The target is a Pseudomonadota protein from the family of lactoylglutathione lyase and related lyases.

Target sequence: MAIVGSSLISPKGIFMFSHVMVGADDIDRAKVFYDALFQAIGGKPSFTDDRGRLIYMHDGALFMVTRPIDGQSASCANGGTIGFTMASPEQTDAWHAAGVAAGGTPCEDPPGIREASFGKLYLAYLRDPYGNKLCALHRFG

Starting minibinder: GKSLEEILAGLNANEVQDVRHAIMLADEVKTREGLEKLFKAMLEYFKDSPVKAAIEVLKRMFLQ

The two are predicted to dock like this:
């Protein structure tokens, strides 16, 4: 009957983040960058919702890009990082190369191995065109 | 066809989450035209996924 909304309310604690949203001043420029990133990891180019936001629905995650609703320039949080889970070092390298080619900026150390307490990680870092810091993380094992 | 519950039973956890996000996005839309555009985009987006069948049912429920 009224299945919409009520039958799909998930139990608490299964998926912590309902979504991530970042701001962009130029939605078309942001689309070039984020389409490249998501396609590099097996995702799809965004579609746009009725408010003009870019929508990426990938592997159970919702990532969105919007012009700020207050009309001011988009900004990034100093110290903020959005982490993307990677299936392999190769996917991580592809993500990083695609982002650089599409207008992102390399930051931190180049793509590579990092030792962690419970094994090794393979990490890469980018800033999007609006300064948001992104991390791609593959955990060996 | 199948009910939404039957379709969801065949999806993995990530796919069920994709369906939840589709509902959340649809709930924000206030016009029939906006809903039609949204569902058209989502059906194309998930055209090769078992999520598509769930989106088809949602479309009928929202646009009824």
């Amino acid at each position: 009957m009224a299945i919409v909304g009520s039958s799909l309310i998930s139990p608490k604690g299964i998926f912590m983040f309902s979504h991530v949203m970042v701001g962009a001043d130029d939605i078309d420029r942001a689309k070039v960058f984020y389409d490249a990133l998501f396609q590099a990891i097996g995702g799809k180019p965004s579609f746009t919702d009725d408010r003009g936001r870019l929508i990426y629905m990938h592997d159970g995650a919702l990532f969105m890009v919007t012009r700020p609703i207050d009309g001011q320039s988009a900004s990034c949080a100093n110290g903020g990082t959005i982490g993307f889970t990677m299936a392999s070092p190769e996917q991580t390298d592809a993500w990083h190369a695609a982002g650089v080619a599409a207008g992102g900026t390399p930051c931190e150390d180049p793509p590579g191995i990092r030792e962690a307490s419970f094994g090794k990680l393979y990490l890469a870092y980018l800033r999007d065109p609006y300064g948001n810091k992104l991390c791609a993380l593959h955990r060996f094992g | 066809g199948k009910s939404l519950e039957e379709i969801l039973a065949g999806l993995n956890a990530n796919e069920v989450q994709d369906v939840r996000h589709a509902i959340m996005l649809a709930d924000e839309v206030k016009t029939r035209e906006g809903l039609e555009k949204l569902f058209k985009a989502m059906l194309e987006y998930f055209k090769d996924s078992p999520v598509k069948a769930a989106i088809e049912v949602l479309k009928r429920m929202f646009l009824q």

All structures here are computed, and every outcome is a prediction drawn from the modelled interface rather than a measurement.

What does F62Y do in the binder's fourth helix?

Prediction: The variant is predicted to bind better than the start. Neither Phe62 nor Tyr62 keeps a steady hold on the target, so the contacts do not explain the gain. This design becomes the reference, the running best on which trials are built and judged.

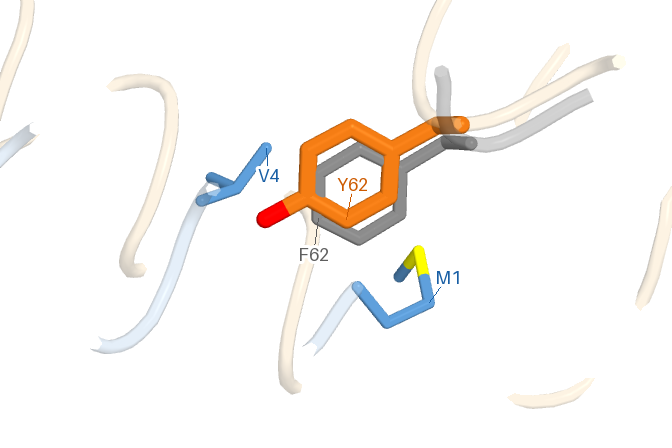
F62Y near target Met1 and Val4, with the old side chain gray, the new one orange and target residues blue. Only one of the repeated predictions is pictured each time, with dashes for its possible hydrogen bonds; some don't hold up in repeat predictions, and the text doesn't count them.

How does E5Y fare in the first helix?

Prediction: The replacement is predicted to be tolerated, without benefit. Neither Glu5 nor Tyr5 consistently meets the target, which may be why trading a charge for a ring matters little. The reference stands.

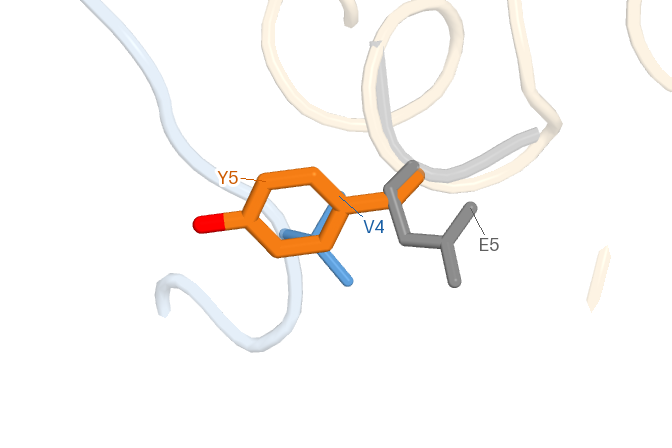
E5Y near target Val4, with the old binder laid onto the new pose.

What follows from A13L in the second helix?

Prediction: Binding is predicted to stay about the same. Binder Ala13 only grazes target Phe15, whereas the longer leucine rests against it. Binder Leu8 and Arg20 also reach target Ile9, and Arg20 hydrogen-bonds to the backbone of target Ser10. Despite these additions, the replacement is not kept.

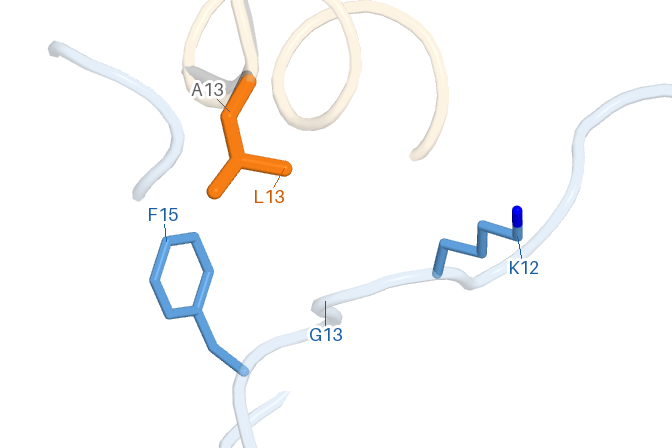
A13L with target Lys12, Gly13 and Phe15.

And A13S at the same position?

Prediction: Serine is predicted to be advantageous, and it enters the reference. It makes no lasting target contact itself, and binder Met42 loses touch with target Met57. Binder Leu8 and Arg20 gain the same contacts as with A13L, so those alone cannot explain the improvement.

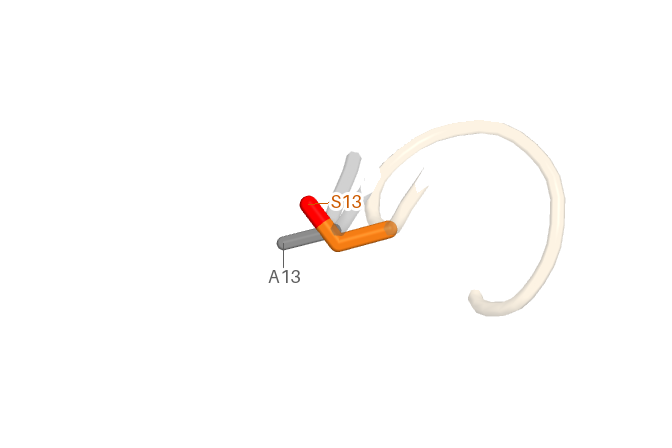
A13S, with no target residue near enough to be drawn.

What happens with Y45L in the third helix?

Prediction: This design is predicted to bind about as well as the reference, which keeps Tyr45. Leucine gives up tyrosine's contact with target Ser46 and its hydrogen bond to the target's Met57 backbone, but lies against target Lys44, Phe47 and Met57. Binder Met42 also regains Met57, so nonpolar packing may offset the lost bond.

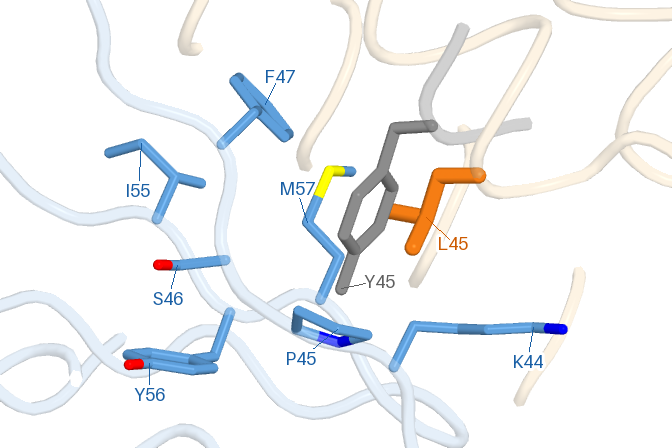
Y45L among target residues including Lys44, Ser46, Phe47 and Met57.

How does M42H, a turn earlier, affect the design?

Prediction: It is predicted to bind far worse, and Met42 stays. Histidine retains methionine's contact with target Phe47 and adds Met57. Elsewhere, the binder's first helix gains contacts with target Ile9 and Lys12, while binder Arg20 loses its bond to target Ser10. A rigid, polar ring may suit the greasy Phe47 and Met57 patch less than flexible methionine does.

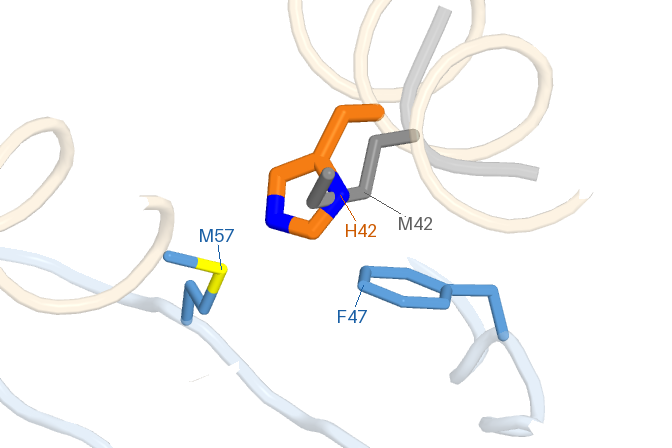
M42H beside target Phe47 and Met57.

What is the effect of A22Y in the second helix?

Prediction: The replacement is predicted to be severely damaging and is dropped. Alanine and tyrosine both merely brush target Met57, and the only new contact joins binder Met42 to that residue. The contacts leave the loss unexplained, though the large ring may be hard to accommodate.

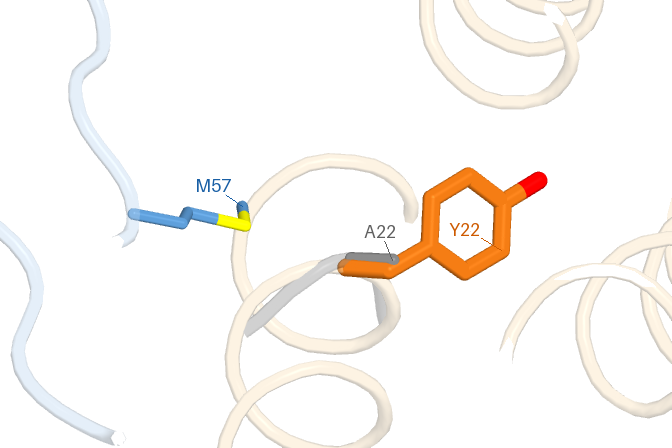
A22Y beside target Met57.

What about E28M, further along that helix?

Prediction: The variant is predicted to bind worse. Binder Glu28 forms salt bridges with target Arg51 and Arg53, while uncharged methionine only skims Arg53. Those bridges apparently outweigh any repulsion between Glu28 and nearby target Asp49. Glu28 is retained.

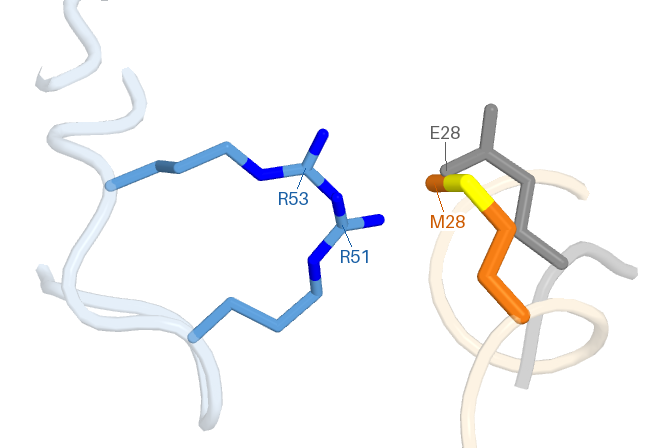
E28M with target Arg51 and Arg53.

How does Q17L+D18L+V19Y+L38F fare across the second and third helices?

Prediction: Together they are predicted to be very damaging, and none is kept. Binder Leu17 touches target Phe15 and Gly60, but its side chain cannot make glutamine's hydrogen bond to the Gly60 backbone. Binder Leu18 adds Gly60 to aspartate's contact with target Met57, and position 38 moves from target Asp49 to Phe47. Binder positions 19 and 23 lose target Ile9, and Arg20 loses its bond to target Ser10. These losses may outweigh the new contacts, but no single replacement can be blamed.

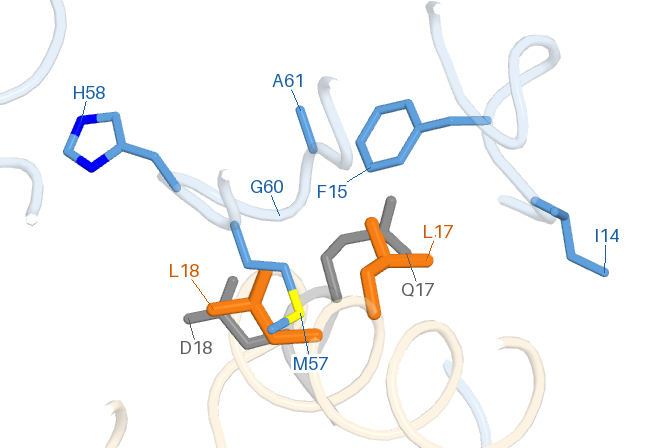
D18L+Q17L near target residues including Phe15, Met57 and Gly60.

What comes of L8I+R20N+I23V+V29E, in the first two helices and the following loop?

Prediction: This design is predicted to bind much worse and is set aside. The pose shifts, and binder positions 8, 20 and 23 all let go of target Ile9. Also gone are the Arg20 bond to target Ser10 and the Ile23 contact with target Val4. Binder Glu29 puts a negative charge beside target Asp50, where valine had rested. Lost packing and repulsion may both contribute.

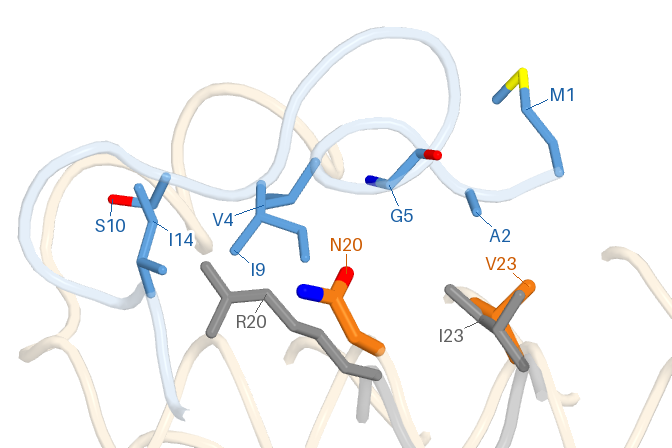
R20N+I23V near target residues including Val4, Ile9 and Ser10.

What does A41F do in the third helix?

Prediction: Phenylalanine is predicted to be highly damaging, so the reference is unchanged. Like alanine, it sits against target Phe47, and binder Met42 gains target Met57. With no contact lost, a plausible cause is too little room for a ring opposite Phe47.

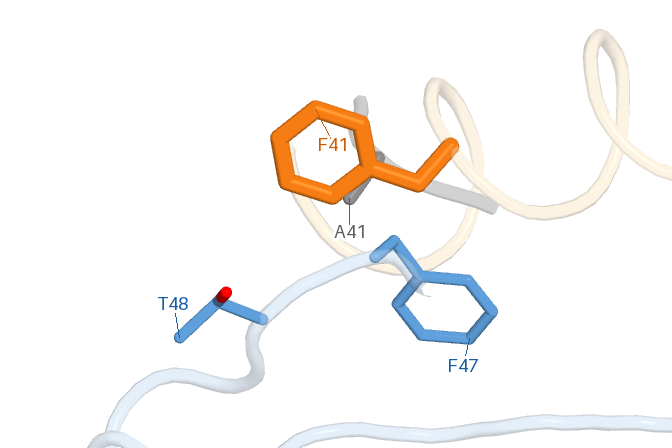
A41F with target Phe47 and Thr48.

How does the design respond to N14H+R20H+L25F+F46Y, in the second and third helices?

Prediction: It is predicted to bind far worse, and the set is discarded. In the reference, binder Asn14 meets target Asp59 and Gly60, Arg20 meets target Ile9 and Ser10, Leu25 meets target Ile55, and Phe46 meets target Met57. The variant cannot be placed reliably on the target, so its contacts and the cause of the loss are unknown.

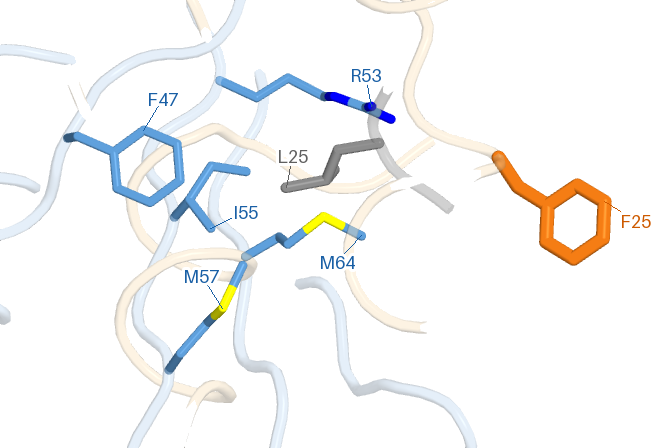
L25F, laid onto the earlier design's pose, near target residues including Phe47, Ile55 and Met57.

What happens with A41G in the third helix?

Prediction: With glycine the design is predicted to bind better, and it becomes the reference. Gly41 only lightly touches target Phe47, where alanine pressed against it. Together with A41F, this suggests that less bulk suits the spot. Distant changes may also matter: binder Leu8, Arg20 and Ile23 leave target Ile9, binder Leu8 and Ile23 meet the target's Leu8, and binder Leu4 meets target Val4.

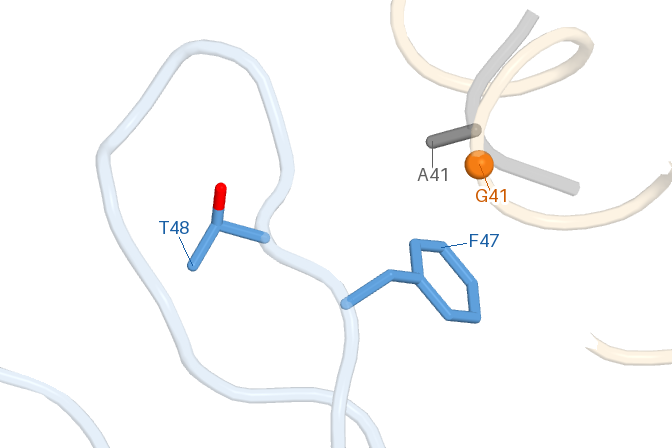
A41G with target Phe47 and Thr48.

What follows from L4F+N14L+V19I+H21V in the first two helices?

Prediction: The combination is predicted to be advantageous and is carried forward whole. Binder Val21 gives up histidine's hydrogen bond to the target's Ser18 backbone and nestles against target Met57 and Leu62, a nonpolar pairing that may help. Binder position 4 moves from target Val4 to target Leu8, position 19 loses that leucine, and position 14 stays on target Asp59. Binder Leu8 returns to target Ile9, and binder Gln17 bonds to the backbone of target Ile14. The credit cannot be assigned to any one replacement.

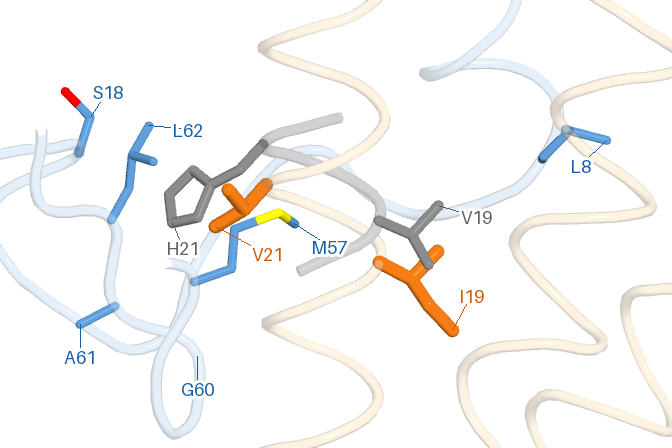
H21V+V19I near target residues including Leu8, Ser18, Met57 and Leu62.

How does Y45Q fare in the third helix?

Prediction: Glutamine is predicted to be tolerated, but is not adopted. It keeps target Lys44 and Phe47 and hydrogen-bonds to the target backbone at Pro45, Ile55 and Met57, while losing tyrosine's packing against target Tyr56 and Met57. Binder Asp48 gains a salt bridge to target Lys44, and binder Leu25 leaves target Ile55. Polar gains seem to balance packing losses.

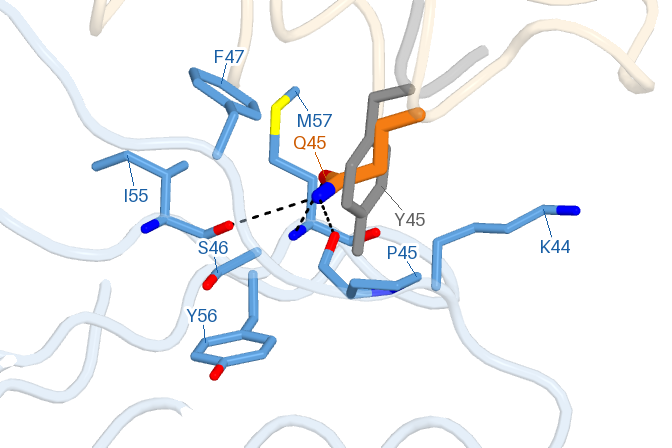
Y45Q among target residues including Lys44, Pro45, Ile55 and Met57.

What is the effect of M61V in the fourth helix?

Prediction: Predicted binding is essentially unchanged, and Met61 remains. Valine touches target Val4 where methionine touched target Leu8, and binder Leu35 loses target Met1. One nonpolar contact appears to serve about as well as the other.

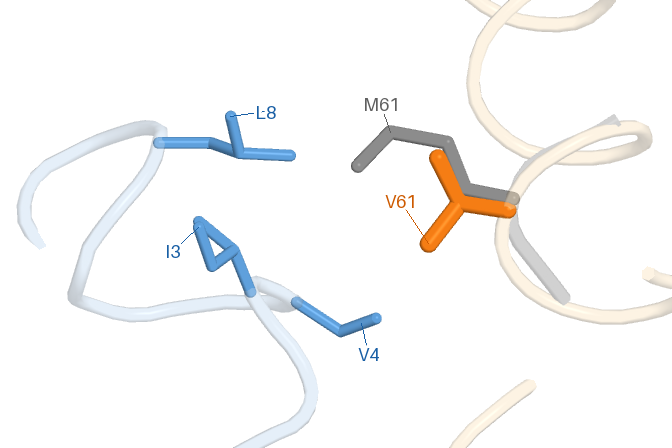
M61V with target Ile3, Val4 and Leu8.

Which design is best overall?

Prediction: The design carrying L4F+A13S+N14L+V19I+H21V+A41G+F62Y is predicted to bind far better than the start, and its interface is modelled with confidence.

Final sequence: GKSFEEILAGLNSLEVQDIRVAIMLADEVKTREGLEKLFKGMLEYFKDSPVKAAIEVLKRMYLQ

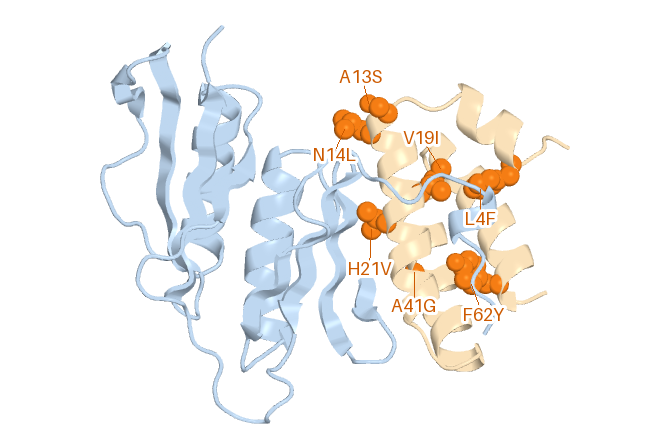
The final complex, with the target pale blue, the binder pale orange and side chains that differ from the start as orange spheres.

What does this target want from a binder?

The predictions favor nonpolar side chains over target Phe47, Ile55, Met57 and Leu62, supplied by binder Val21, Leu25, Leu38, Met42, Tyr45 and Phe46. Position 45 also accepts leucine or glutamine, while position 41 does best with glycine among the residues tried. Binder Phe4, Leu8, Ile23, Met61 and Tyr62 cover another nonpolar patch around target Val4, Leu8 and Ile9.

Around this packing, they favor an acidic residue at binder position 28, facing target Arg51 and Arg53, and side chains that can hydrogen-bond to the target backbone, as binder Gln17, Asp18 and Arg20 do, though these last three were replaced only in combinations. They disfavor large rings at binder positions 22 and 41, histidine at 42 and loss of the charge at 28. Less certainly, they also count against a negative charge beside target Asp50.